A nanobody against a halobacterial output domain protein

The starting design is a 125-residue nanobody that lays CDR2 and the adjoining framework along a strand of its target, with CDR3 resting against a helix. The target is a halobacterial output domain-containing protein from Halobacteria, possibly a single domain of it. All structures here are predicted, and every binding outcome is computed from them rather than measured.

Target sequence: MSTVDSSSTSAADGETSVSFAVVEAVSAAVETPPLELPPLARAIDPDALNALFTDSRPGSQVEFRYAGCVVTVRSDRTVTVSADD

Starting design: QVQLVESGGGLVQAGGSLRLSCAASGRIGDNWIMGWFRQAPGKEREFVAAISLEGGILYYADSVKGRFTISRDNAKNTVYLQMNSLKPEDTAVYYCAATSGPYYLFDRPEKYDYWGQGTQVTVSS

Numbering is sequential along each chain and follows no antibody scheme. Binder Leu58, Tyr60 and Asp62 form backbone hydrogen bonds with target Glu63, Gln61 and Gly59, respectively. Binder Ile57, Tyr59, Tyr104 and Phe106 cover largely nonpolar surface, while salt bridges join binder Lys65 to target Glu63 and binder Asp107 to target Arg57. Each trial makes swaps in the best binder so far, called the parent sequence.

Trial 1 puts arginine in place of Tyr59, which touches target Val62, and phenylalanine in place of Tyr104, which lies on target Ala48 and Leu52 and has a backbone hydrogen bond to target Arg57. The binder bearing both is predicted to fall far short of the parent sequence. It has no reliable pose, so new contacts are unknown. A charge on nonpolar surface may be costly, though either swap could be responsible.

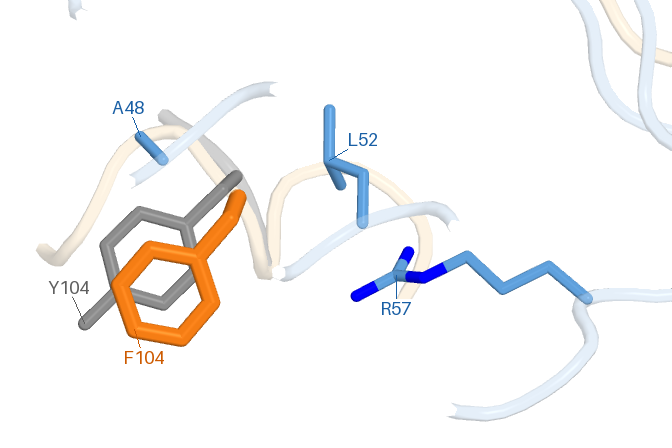
Phenylalanine (orange) in place of binder Tyr104 (gray), overlaid on the parent pose near target Ala48, Leu52 and Arg57 (blue). Each close-up shows one of several predicted models, with close polar atoms joined by dashes; a bond that most other predictions lack is treated as absent in the text.

Trial 2 puts tyrosine in place of Phe106, which sits against target Leu52 and Ser60. When it is introduced, the modelled complex is far weaker. The binder's placement becomes uncertain. Only a hydroxyl has been added, suggesting a site with little tolerance for extra length or polarity.

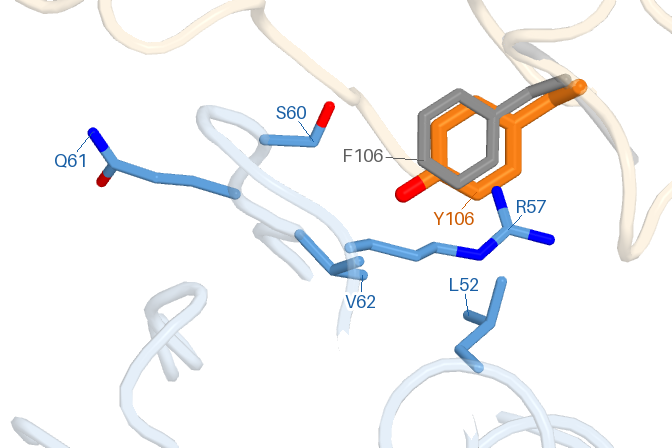
Tyrosine in place of binder Phe106, overlaid on the parent pose near target Leu52, Ser60 and Val62.

Trial 3 puts leucine in place of Ile57, which contacts target Ile44 and Phe64, and lysine in place of Arg108, which is near the similarly charged target Arg57. With these swaps, the binder is expected to grip far worse. No dependable pose emerges. Both changes are conservative, but leucine's different branching may spoil a close fit.

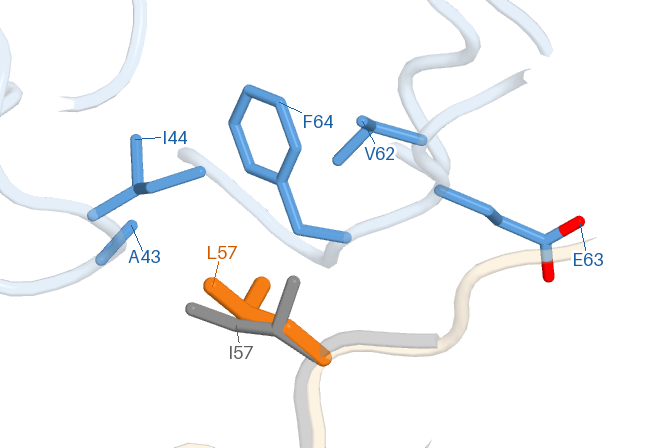
Leucine in place of binder Ile57, overlaid on the parent pose near target Ile44 and Phe64.

Trial 4 puts proline in place of Leu58, the backbone partner of target Glu63, and valine in place of Tyr104, which covers target Ala48 and Leu52. This binder underperforms the parent sequence by a wide computed margin. Its contacts are unresolved. Proline lacks the amide hydrogen used in strand pairing and valine has a short reach, so both could contribute.

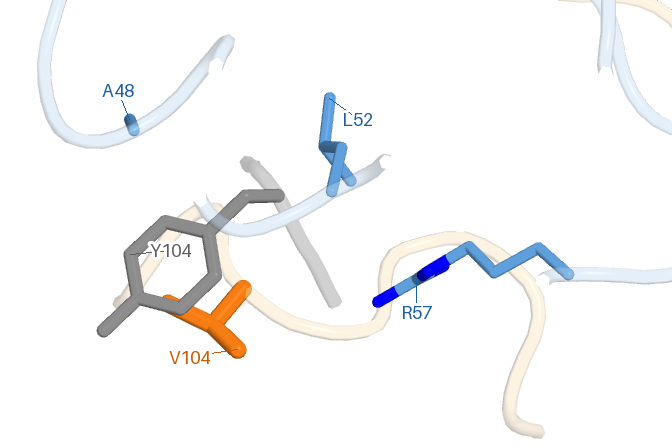
Valine in place of binder Tyr104, overlaid on the parent pose near target Ala48 and Leu52.

Trial 5 puts leucine in place of Phe106, the ring beside target Leu52 and Ser60. Once it is introduced, the predicted complex is much weaker. There is no trustworthy pose. Since tyrosine also fares badly, the site seems to need phenylalanine's particular flat, nonpolar shape.

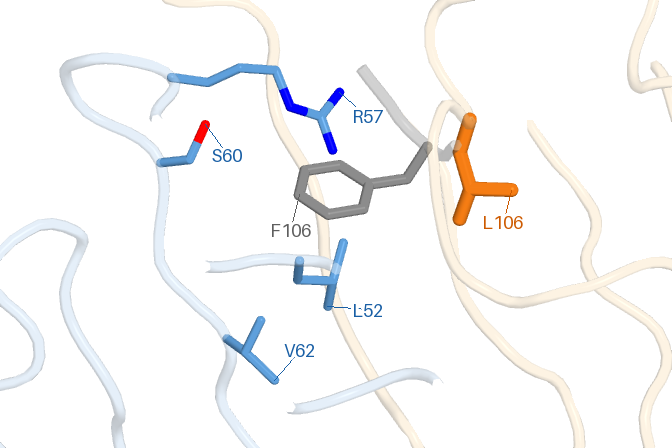
Leucine in place of binder Phe106, with target Leu52, Ser60 and Val62.

Trial 6 puts arginine in place of Ile57, which meets target Ile44 and Phe64, and methionine in place of Tyr104, which meets target Ala48, Leu52 and Arg57. With this pair, the modelled grip is far worse. The binder finds no convincing position. Charge on a hydrophobic patch and loss of an aromatic ring are both plausible causes.

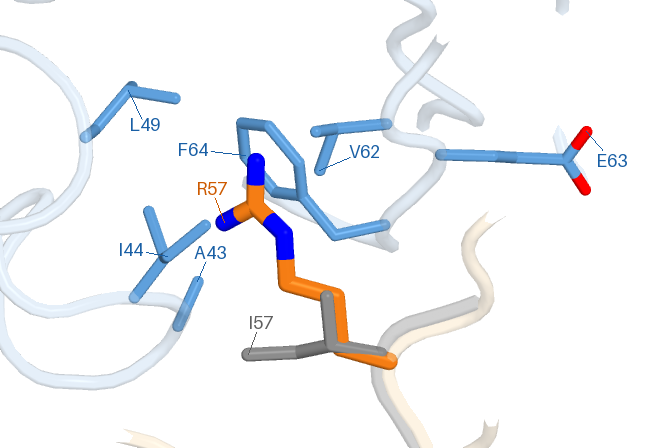
Arginine in place of binder Ile57, overlaid on the parent pose near target Ile44, Leu49 and Phe64.

Trial 7 puts lysine alone in place of Arg108, near target Arg57. The binder bearing it is predicted to perform like the parent sequence, and the swap is not kept. The lysine makes no lasting target contact. Its harmlessness here points to leucine at binder position 57 as the likely problem in trial 3.

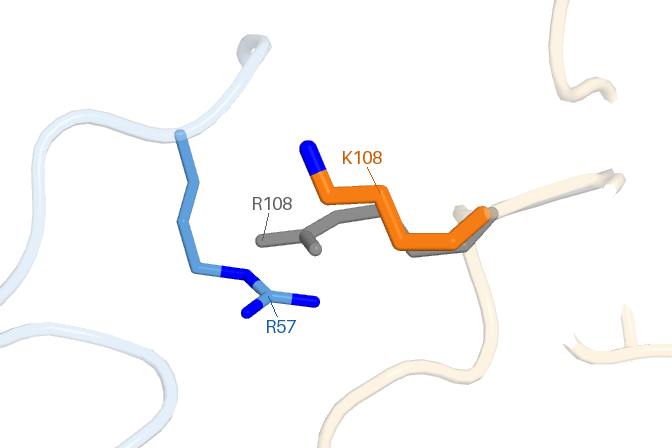
Lysine in place of binder Arg108, with target Arg57.

Trial 8 puts arginine in place of Tyr103, which has no regular target partner, and proline in place of Asp107, which forms a salt bridge with target Arg57. When they are introduced, the computed complex is weaker. The pose is too uncertain to show why. Proline removes the bridging charge and may distort CDR3, but the arginine could also matter.

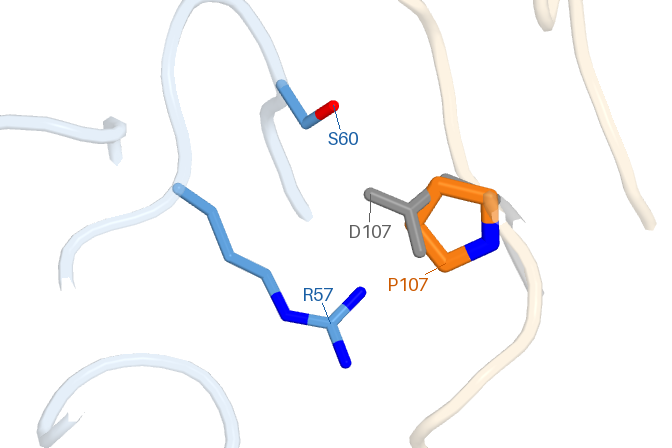
Proline in place of binder Asp107, overlaid on the parent pose near target Arg57 and Ser60.

Trial 9 puts valine in place of Ile57, which rests on target Ile44 and Phe64, and glycine in place of Leu105, which grazes target Arg57. With both, the binder is expected to grip worse. Its new contacts cannot be assigned. Valine may underfill the patch, and glycine may loosen the loop.

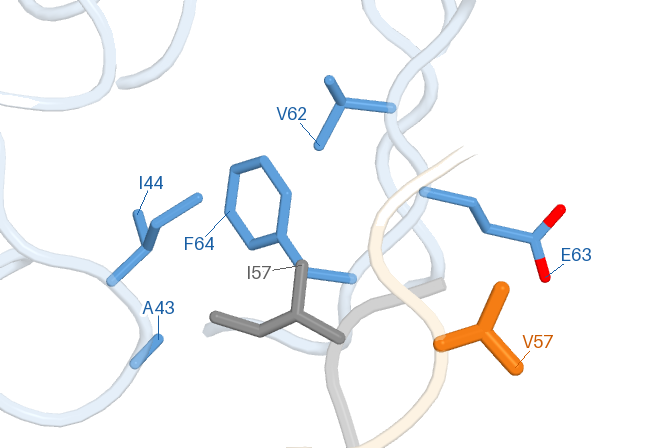
Valine in place of binder Ile57, overlaid on the parent pose near target Ile44 and Phe64.

Trial 10 puts lysine in place of Tyr103, which has no consistent hold on the target. This binder roughly matches the parent sequence in prediction and is set aside. The lysine finds no steady partner either, which may explain the tolerance. Elsewhere, binder Tyr104 gains contact with target Ala51, while binder Lys65 loses its bridge to target Glu63 and approaches target Arg74.

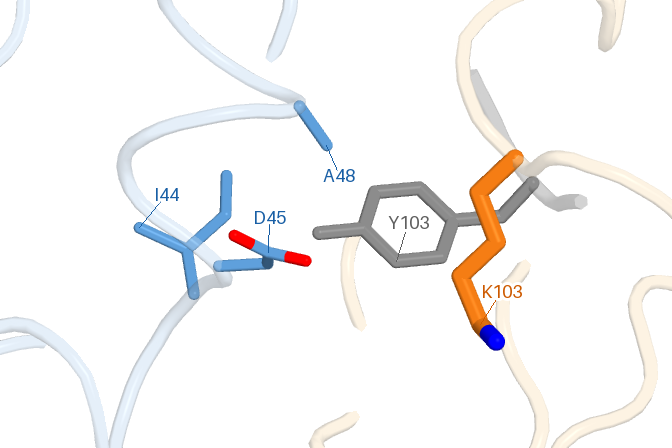
Lysine in place of binder Tyr103, with target Ile44, Asp45 and Ala48.

Trial 11 puts asparagine in place of Leu58, which pairs with target Glu63, and lysine in place of Tyr104, which lies over target Ala48 and Leu52. When both are introduced, the modelled complex is far weaker. No clear pose results. Every variant replacing binder Tyr104 has fared much worse, suggesting that it matters, though each carries a second swap.

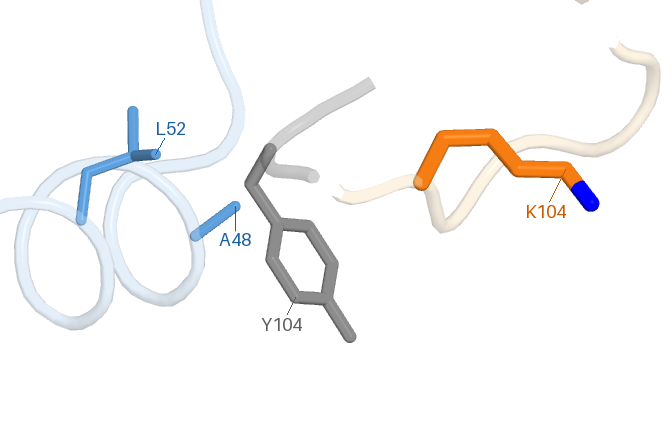
Lysine in place of binder Tyr104, overlaid on the parent pose near target Ala48 and Leu52.

Trial 12 puts arginine in place of Leu58, which touches and pairs with target Glu63, and asparagine in place of Asp107, the salt-bridge partner of target Arg57. With these swaps, the binder is predicted to grip better, and it becomes the parent sequence. Binder Arg58 keeps the backbone bond, despite lying near the positive target Arg65. Binder Asn107 trades the salt bridge for a hydrogen bond to target Ser60. That bond may seat CDR3 better, but neither swap is tested alone.

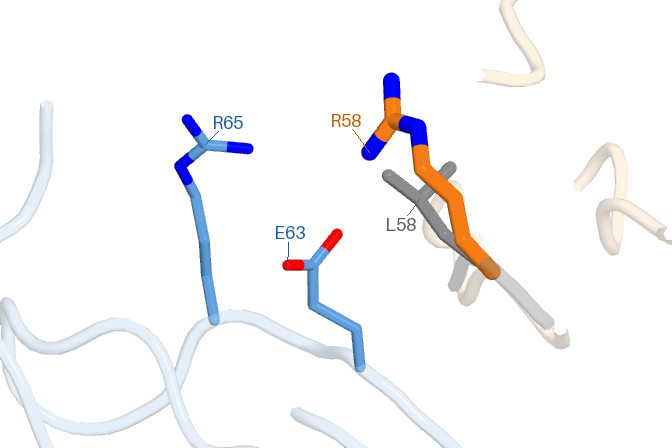
Arginine in place of binder Leu58, with target Glu63 and Arg65.

Trial 13 puts threonine in place of Arg58, bonded to the backbone of target Glu63, and valine in place of Arg108, which now leans on target Arg57 despite their like charges. The binder bearing them greatly underperforms the parent sequence in prediction. With no reliable pose, the contacts offer no explanation.

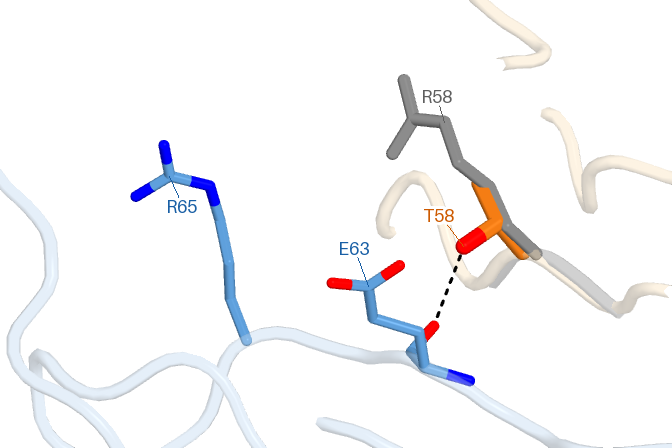
Threonine in place of binder Arg58, with target Glu63 and Arg65.

Trial 14 puts aspartate in place of Arg108, next to target Arg57. When it is introduced, the computed complex is about as tight as before, and the parent sequence stands. The aspartate forms no steady contact, so any relief from repulsion may be small or offset by lost packing.

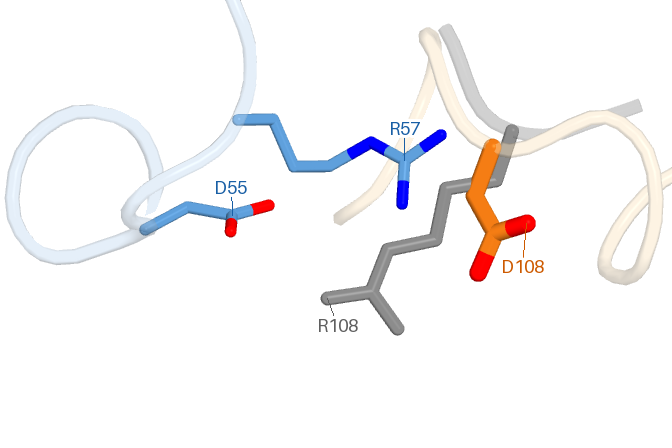
Aspartate in place of binder Arg108, with target Asp55 and Arg57.

Trial 15 puts phenylalanine in place of Tyr59, which touches target Val62. With it, the binder is expected to grip better, and the swap is carried forward. The ring now contacts target Leu52 as well as Val62, and binder Arg58 gains a salt bridge to target Glu63. Shedding the hydroxyl probably lets the ring settle into the nonpolar surface between helix and strand.

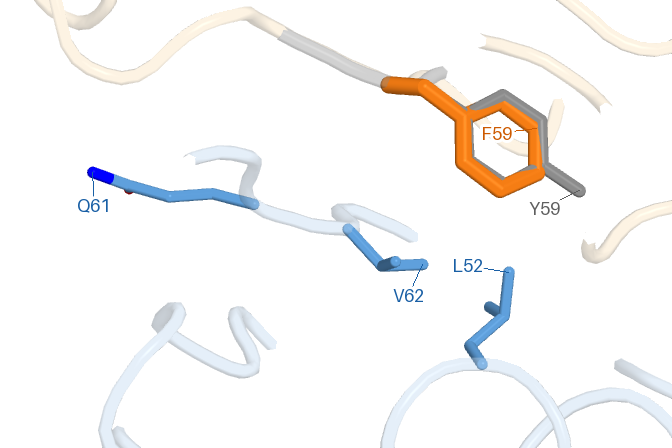
Phenylalanine in place of binder Tyr59, with target Leu52, Gln61 and Val62.

Trial 16 puts arginine in place of Tyr103, which in this parent sequence rests on target Ile44 and Ala48. The binder bearing it is predicted to underperform. The arginine has no stable partner, and the salt bridge from binder Arg58 to target Glu63 disappears. Unlike in trial 10, the tyrosine has packing to lose, which likely accounts for the cost.

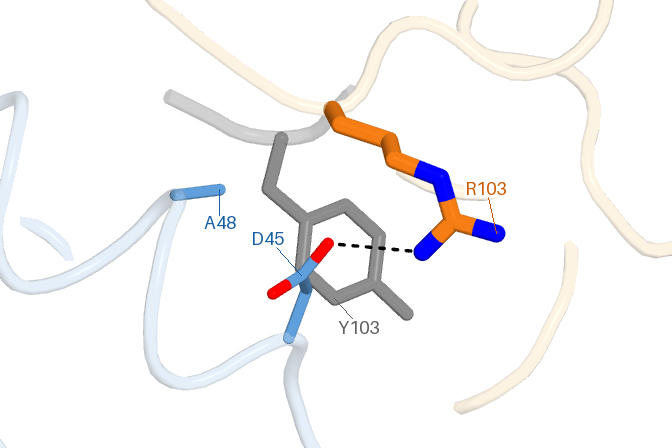
Arginine in place of binder Tyr103, with the parent overlaid on the new pose near target Asp45 and Ala48.

Trial 17 puts leucine in place of Phe59, which contacts target Leu52 and Val62, and aspartate in place of Arg108, now without a steady partner. When they are introduced, the modelled complex is tighter, and both enter the parent sequence. Binder Leu59 touches target Leu52, Ser60 and Val62, while binder Asp108 stays unengaged. Binder Asn107 regains its hydrogen bond to target Ser60. Binder Arg58 and Lys65 lose their salt bridges to target Glu63, the lysine nears target Arg74, and binder Asp62 loses its bond to target Gln61. A better nonpolar fit seems to outweigh these losses. Leucine is the likelier cause, since the aspartate alone was neutral, albeit in an earlier parent.

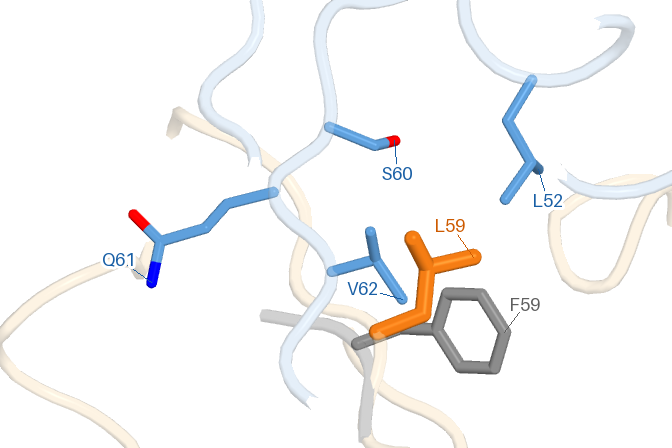
Leucine in place of binder Phe59, with target Leu52, Ser60 and Val62.

Trial 18 puts glycine in place of Ile33, a CDR1 residue with no regular target contact, and arginine in place of Tyr103, which now only brushes target Ala48. With these, the predicted grip is about the same, and neither is kept. The arginine hydrogen-bonds to the backbone of target Ala41, perhaps making up for the little the tyrosine supplied.

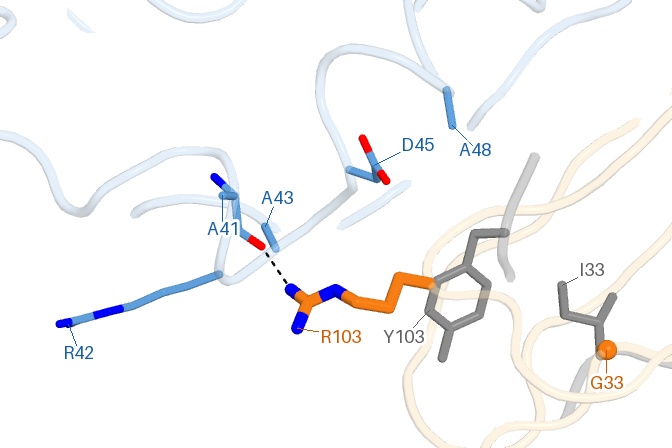
Arginine in place of binder Tyr103 and glycine in place of binder Ile33, with target Ala41, Asp45 and Ala48.

Trial 19 puts glutamate in place of Ser100, which has no steady target partner, and arginine in place of Tyr103, at the edge of target Ala48. The binder bearing both is computed to underperform the parent sequence. The glutamate makes no lasting contact, and the arginine only skims target Asp45 and Ala48. These contacts do not clearly explain the decline.

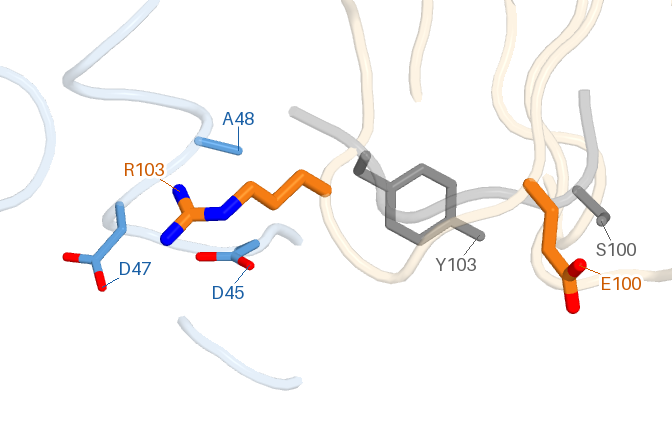
Arginine in place of binder Tyr103 and glutamate in place of binder Ser100, with target Asp45, Asp47 and Ala48.

The best design comes from trial 17 and differs from the start by binder Arg58, Leu59, Asn107 and Asp108. It is predicted to bind far better than the starting design, with moderate confidence in the modelled interface.

Final design: QVQLVESGGGLVQAGGSLRLSCAASGRIGDNWIMGWFRQAPGKEREFVAAISLEGGIRLYADSVKGRFTISRDNAKNTVYLQMNSLKPEDTAVYYCAATSGPYYLFNDPEKYDYWGQGTQVTVSS

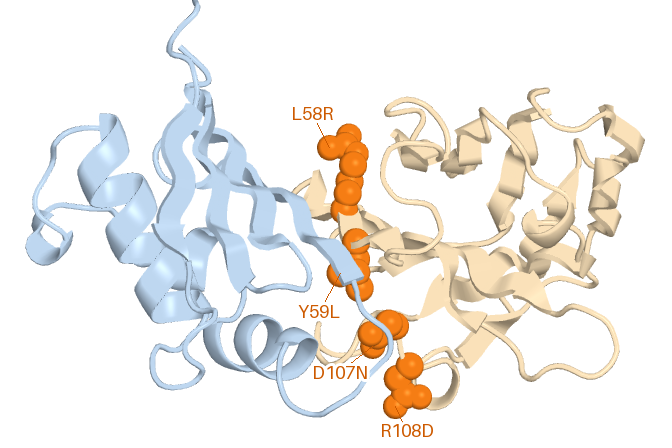
The final complex, with the target pale blue, the binder pale orange and side chains that differ from the start as orange spheres.

Against this target, the predictions favor backbone pairing from binder positions 58, 60 and 62 to target Glu63, Gln61 and Gly59, flanked by closely fitted nonpolar side chains. Binder position 57 does best as isoleucine, against target Ile44 and Phe64. At binder position 59, facing target Leu52 and Val62, phenylalanine beats tyrosine and leucine appears better still. Binder Arg58 and Asn107 are favored as a pair, with the asparagine bonding to target Ser60. In CDR3, the predictions support keeping Tyr104 and Leu105, which end up on target Ala48 and Ala51, though neither is swapped alone. They also favor binder Phe106, which tolerates neither replacement in the starting design, even though it is not among the final contacts.

Individual salt bridges seem dispensable, and binder position 108 accepts either charge. The predictions argue against replacing binder Tyr103 when it packs against the target and, on the weaker evidence of paired swaps, against charges at binder positions 57, 59 and 104 or proline at 58 and 107.